Substitutions in a minibinder against a cupin barrel protein

The target was a Cupin 2 conserved barrel domain protein from Actinomycetes, possibly a single domain of it: MPGRVWLQLNPGVRLKPRRVKGRTVIPLTQQPGTTQAWKIVIPTTKSNPEPRSHEGHEWLYVLSGRMRLVLGDRDLTLQPGEVVEFDTRIPHWFGSTGHEPAEVLSLFGRHGEETHTRAIGDSTPH

The starting design was a 64-residue minibinder: GRVNGIDYDVSVEVDKEGRRYLIIEITTPDGIRRLMAYDVTGDPPEEIARLARETLRFMLRVAQ

Predicted complex (target, then binder):
Amino acid sequence: MPGRVWLQLNPGVRLKPRRVKGRTVIPLTQQPGTTQAWKIVIPTTKSNPEPRSHEGHEWLYVLSGRMRLVLGDRDLTLQPGEVVEFDTRIPHWFGSTGHEPAEVLSLFGRHGEETHTRAIGDSTPH
Amino acid sequence: GRVNGIDYDVSVEVDKEGRRYLIIEITTPDGIRRLMAYDVTGDPPEEIARLARETLRFMLRVAQ
């Protein structure tokens, strides 16, 4: 049953999801550059924050659910629509509140990719 | 502080190691927060004040 040409619209670039410390990370940028964007799906899990510091700059935007952020001496719960932008030399960790999953948009510099993964924390208990 | 129904807070915090953080938070009338934070350790007070003013002005403009 070929006969019919169906139109495939190009909805944009969708990169393959990755698993990082129990979280699903969807890279949103294709080109290597100074700024990268990730969509991070944080499952509900126990959190044991281990704040880290590194060179760089980061934006976090909560798309759905609520996310816990430890930043310096602050321990915050962020809700959808809330934004934090910070110097990553400040000790920081973000992850599950323990009560619900969350989806977060993260924008960060190239230097922070490996360290950014460590700051997310391990959402899967051993 | 408060401007046009938007609450704002500007603080400089110092930890035990002497590191200094400039933290600026705004809250819209519907309760949505935006926060910006910088490590300003070693910066002169006038530079910290300038960064705070410029950052707050930007945050208030975007929120309106």

All structures and binding effects described here were computed, not measured.

The binder's fourth strand lay alongside a target strand, with backbone hydrogen bonds from binder R33, L35 and A37 to target V83, E85 and D87. Binder R33 also formed a salt bridge with target E82 and a hydrogen bond to the backbone of target T77. On neighboring binder strands, S11, E13 and I23 met target R74, and Y21 rested against target I90. Substitutions are all in the binder, and each mutant was compared with the parent, meaning the best design up to then.

1. Mutant: E13R, Y21F, R33E, A37Q; predicted classification: strongly affinity-reducing. No reliable complex emerged. The charge reversals would have set R13 against target R74 and E33 against target E82, turning salt bridges into likely repulsions, but no single substitution could be blamed.

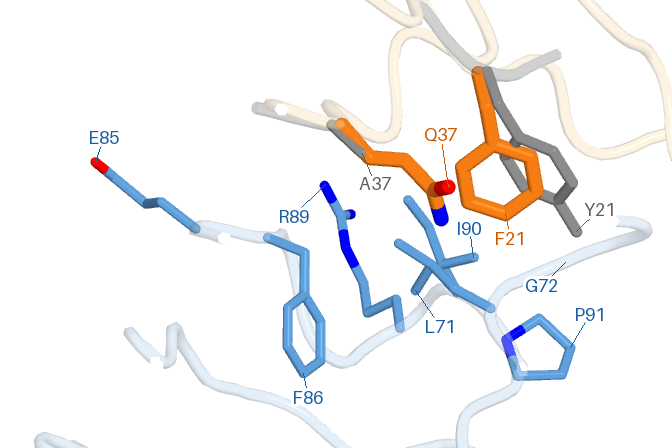
A37Q and Y21F laid onto the parent's pose near target F86, I90 and P91, with old side chains gray, new ones orange and target residues blue. Throughout, dashed lines are the polar contacts of just the one model drawn; some don't hold up in repeat predictions, and the text doesn't count them.

2. Applied to the parent, Y21E, R34V, A37L and Y38F were predicted to disfavor binding heavily. Again the binder could not be placed with confidence. Y21E exchanged a ring against hydrophobic target I90 for a charge, and A37L added bulk beside target F86. Either might have mattered, as might the other substitutions.

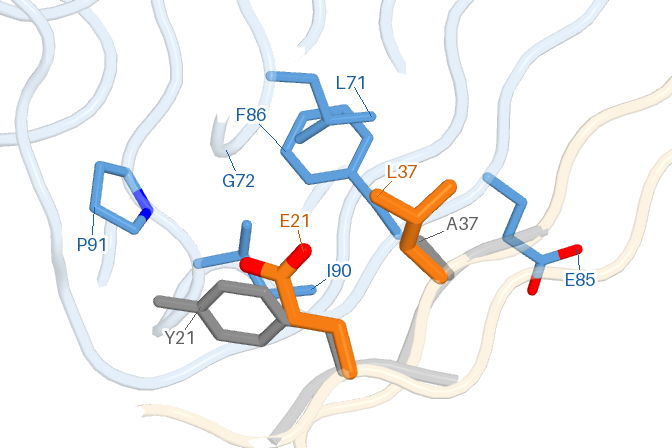
A37L and Y21E with target L71, F86 and I90.

3. For the I23F, D43W mutant, binding probably improved. F23 kept the contact with target R74 and also reached target L71, while loop position 43 had no lasting target contact before or after. An unfavorable approach of binder E13 to target D73 disappeared, as did binder D39's packing against target R89. The ring's broader coverage was a plausible cause, though not isolated. This mutant became the parent.

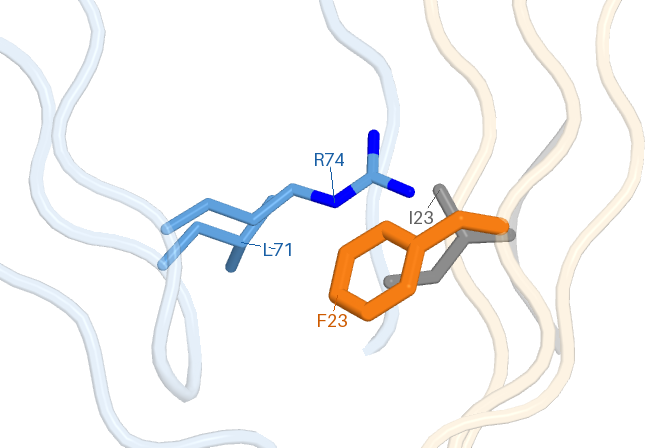
I23F with target L71 and R74.

4. I32T with R34Q, compared with the parent, was predicted to reduce affinity. T32 still met target E82, and Q34 still met target V83. Binder D39 gained contacts with target R89, but binder G31 lost a backbone hydrogen bond to target Q79, suggesting a looser start to the paired strand.

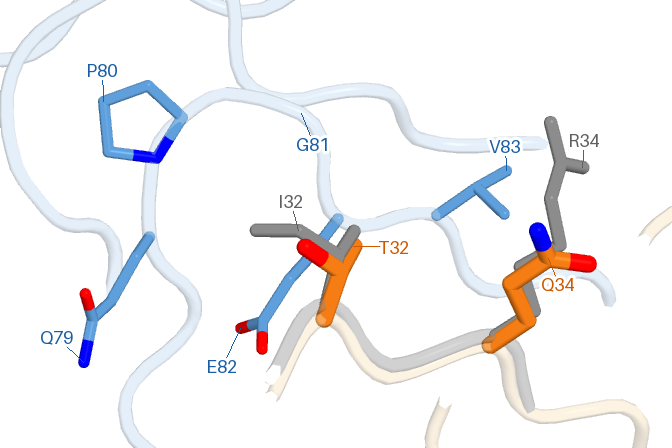
I32T and R34Q with target Q79, E82 and V83.

5. Relative to the parent, Y21F with R34G made the modelled interaction much weaker. F21 retained target G72 and I90 and added P91, whereas G34 only grazed target V83. Binder E25 gained a salt bridge with target R74, but binder E13 again approached the like-charged target D73. Glycine may have cost both packing and strand rigidity, although the ring's lost hydroxyl could also have contributed.

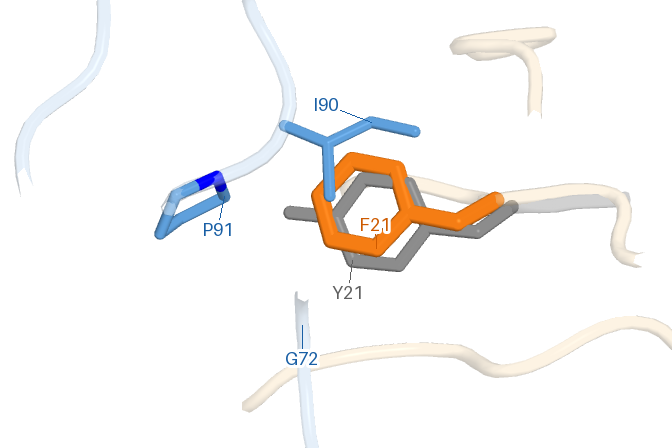
Y21F with target G72, I90 and P91.

6. Mutant: Y21F, R33G; predicted classification: affinity-reducing. G33 preserved the backbone bonds but gave up arginine's salt bridge and packing with target E82 and its bond to target T77. F21 moved from target G72 toward P91, and binder E13 left target R74 for D73. Backbone pairing apparently could not replace the arginine side chain, though R33G was not tested alone.

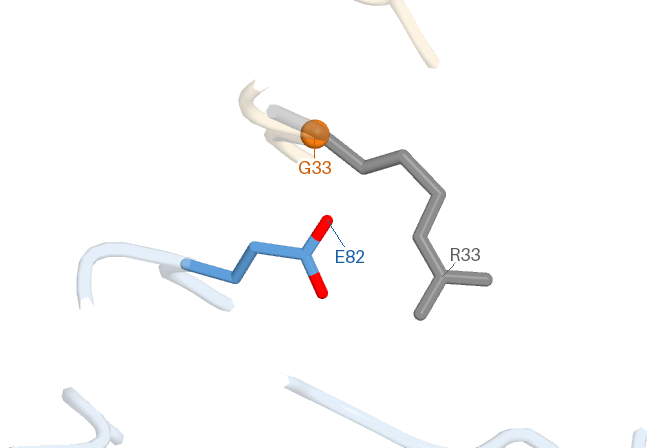
R33G beside target E82, with the parent laid onto the new pose.

7. Applied to the parent, M36K was predicted to favor binding. Lysine lay against target E85 as methionine had and added a salt bridge, while binder D39 regained its packing against target R89. A long side chain with a positive tip appeared well suited to this glutamate. K36 was carried forward in the new parent.

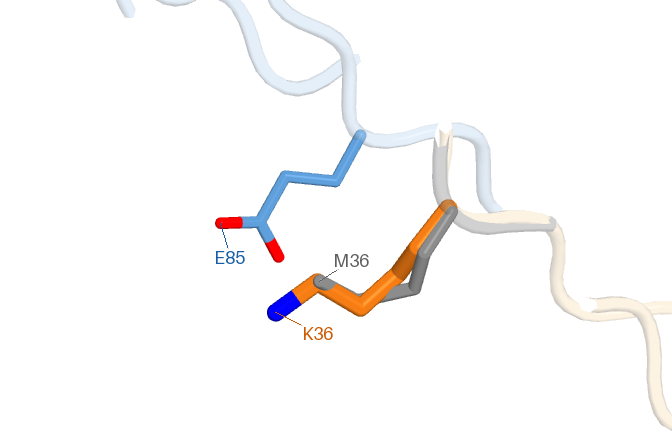
M36K with target E85.

8. For the F58L mutant, binding probably persisted about unchanged. Neither side chain at this helix position made lasting contact with the target, consistent with the neutral result. The parent was kept.

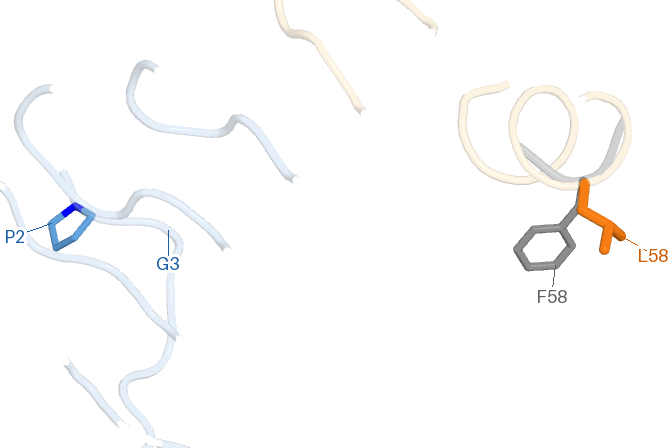
F58L with target P2 and G3.

9. F23I, K36V, W43D and F58Y together were predicted to reduce affinity relative to the parent. I23 no longer reached target L71, and the short, uncharged V36 lost the salt bridge and most contact with target E85. Positions 43 and 58 stayed off the interface, so the losses at 23 and 36 were the likelier causes.

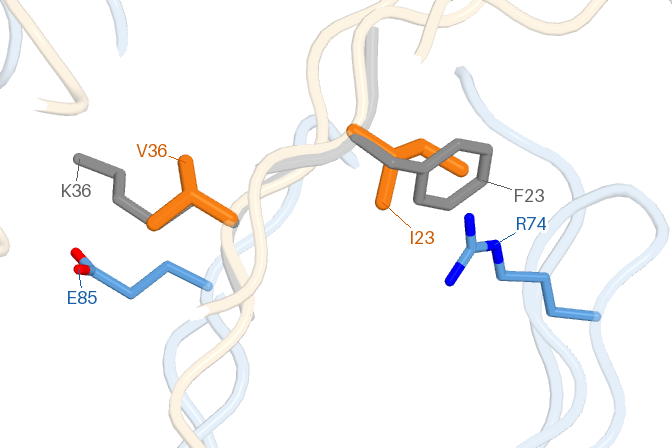
F23I and K36V with target R74 and E85, the parent laid onto the new pose.

10. Relative to the parent, A37R made the predicted interaction far weaker. This substitution alone left no dependable binding arrangement. Alanine had sat against target F86 while its backbone paired with target E85 and D87, and a long, charged side chain probably could not fit that tight, hydrophobic spot.

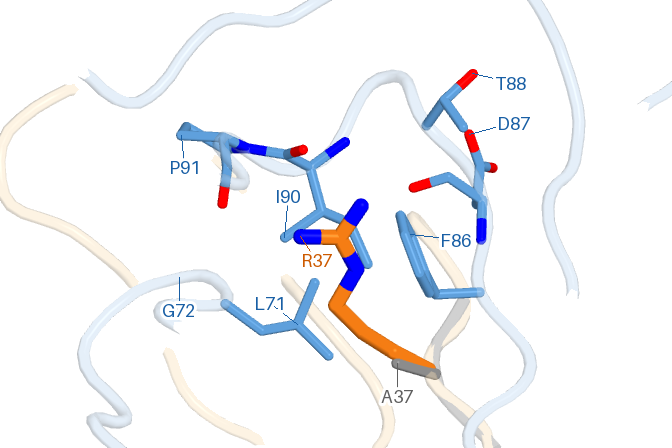
A37R laid onto the parent's pose near target L71, F86 and I90.

11. Mutant: A37I; predicted classification: affinity-reducing. Isoleucine kept the strand pairing and touched target L71 and I90 as well as F86. However, binder F23 lost target L71, and binder D39 lost its backbone bond to target D87. Even hydrophobic bulk here seemed to crowd out neighboring contacts.

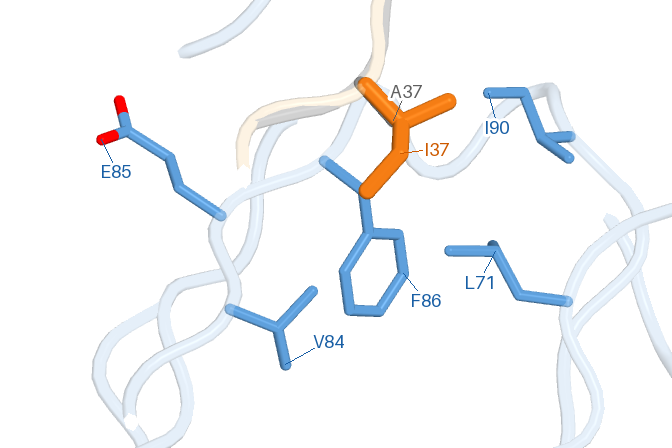
A37I with target L71, F86 and I90, the parent laid onto the new pose.

12. Applied to the parent, L35T with D39G was predicted to disfavor binding strongly. T35 retained the backbone bonds and contact with target V84, and G39 still bonded to target D87 but left R89. These modest changes did not explain so large a drop. A polar group in hydrophobic surroundings, or glycine's flexibility, may have contributed.

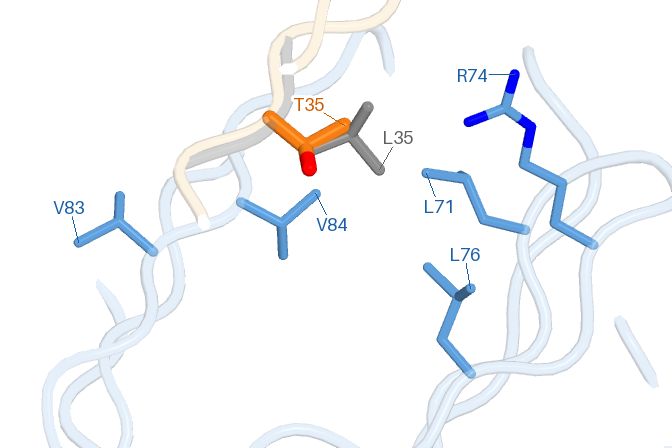
L35T with target L71, L76 and V84.

13. For the F23I, P29E, K36M, W43Q mutant, binding probably deteriorated sharply. I23 gave up target L71, and M36 touched target E85 without a salt bridge. Loop positions 29 and 43 formed no persistent target contacts, though an effect on the binder's own fold remained possible.

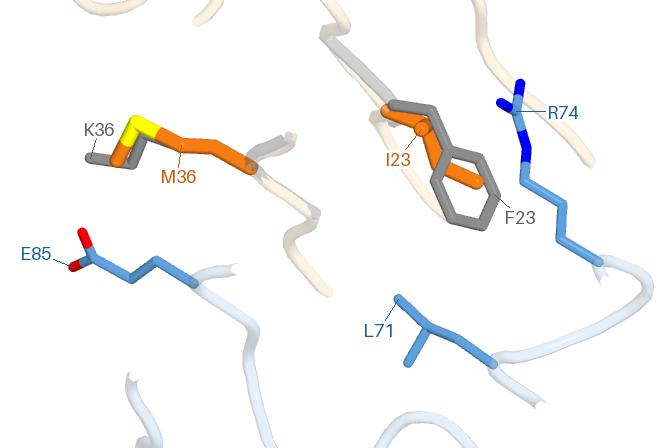
K36M and F23I with target L71, R74 and E85.

14. Y21L with R33Q, compared with the parent, was predicted to reduce affinity greatly. L21 held target I90 but not P91. Q33 stayed against target E82 but lost the salt bridge and the bond to target T77. The binder shifted, its G31 and D39 losing contacts with target Q79 and R89 respectively. The ring, the charge or both may have helped fix its position.

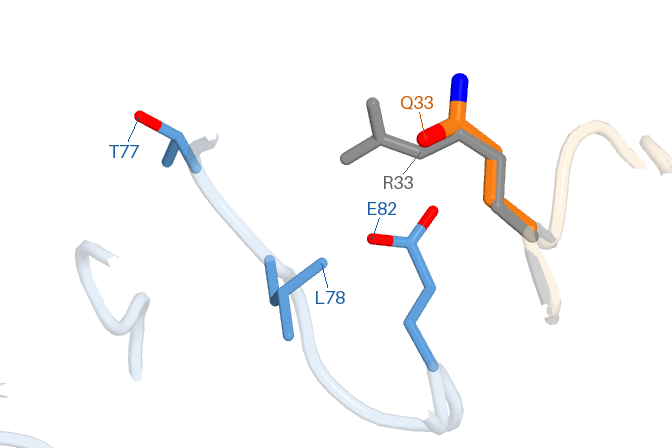
R33Q with target T77, L78 and E82.

15. Relative to the parent, E13K made the modelled interaction neither clearly stronger nor weaker. The salt bridge with target R74 was replaced by one with target D73. These adjacent, opposite charges apparently offered a partner to either side chain. The parent was retained.

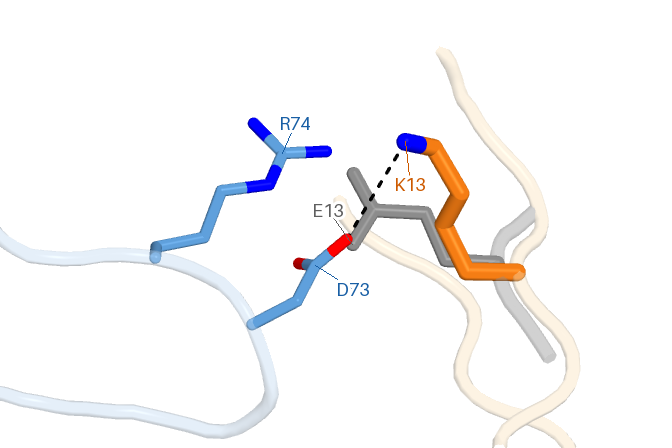
E13K with target D73 and R74.

16. Mutant: I32D, D39E; predicted classification: strongly affinity-reducing. I32 had covered target Q79, G81 and E82, whereas D32 lost that packing and brought a negative charge near E82. E39 touched target D87, R89 and I90 but lost the backbone bond to D87, and binder G31 lost its bond to target Q79. Repulsion and weakened pairing at both strand ends were plausible causes.

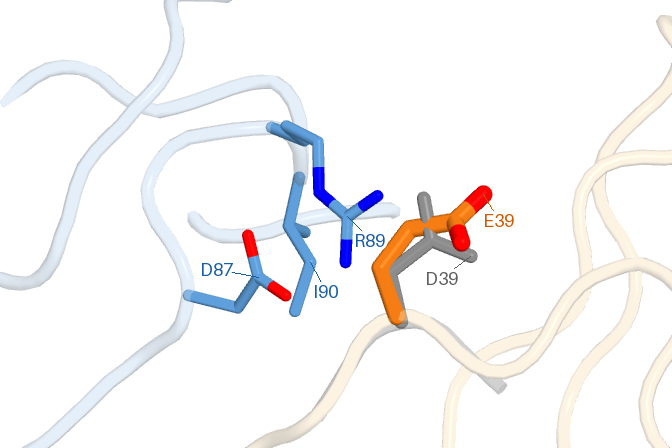
D39E with target D87, R89 and I90.

17. Applied to the parent, S11A, E13D, L35I and D39A were predicted to favor binding. D13 kept the salt bridge with target R74, and I35 kept the strand pairing and contact with target V84. A11 lost its hydrogen bond to target R74, A39 merely rested against target D87, and binder A37 lost contact with target F86. The contacts did not explain the gain, though isoleucine's preference for strands or removal of an acid near target D87 might have helped. All four substitutions were kept.

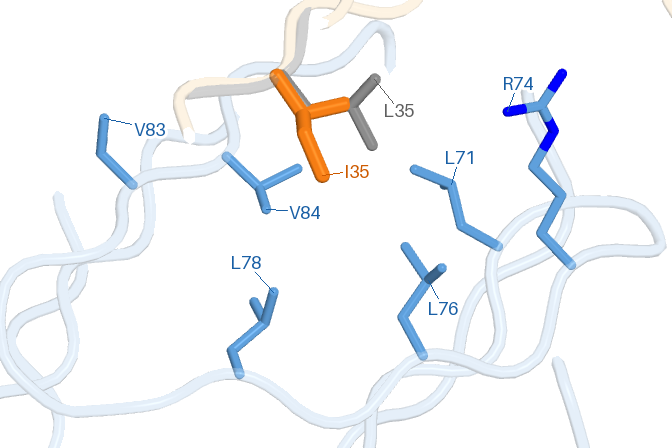
L35I with target L71, L76 and V84.

Mutant 17 was the best design overall, carrying S11A, E13D, I23F, L35I, M36K, D39A and D43W. It was predicted to bind far better than the start, with a confidently modelled interface.

Final sequence: GRVNGIDYDVAVDVDKEGRRYLFIEITTPDGIRRIKAYAVTGWPPEEIARLARETLRFMLRVAQ

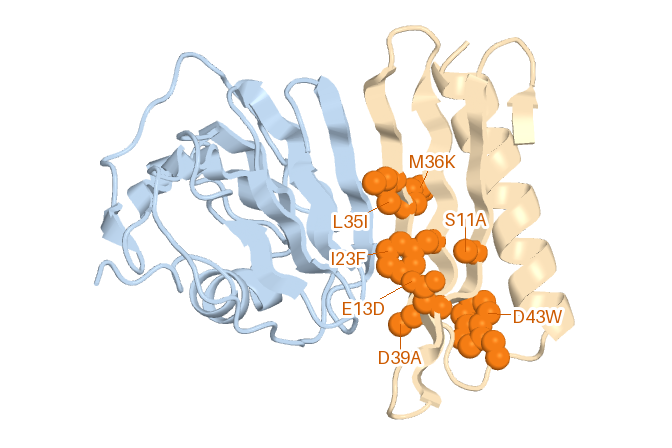
The final complex, with the target pale blue, the binder pale orange and side chains differing from the start as orange spheres.

For this target, the predictions favored a binder strand paired through positions 33, 35 and 37 with target V83, E85 and D87, with positive side chains facing the target's glutamates: R33 for E82 and K36 for E85. Single substitutions supported lysine at 36, small alanine at 37, and either charge at 13, beside target D73 and R74. Combined substitutions suggested, less firmly, aromatic rings at 21 and 23 against target I90, P91 and L71, hydrophobic residues at 32 and 35, and a long side chain at 34 over target V83. The predictions argued against bulk at 37 and, more tentatively, against acids near target E82, loss of the charge at 33, and glycine within the paired strand.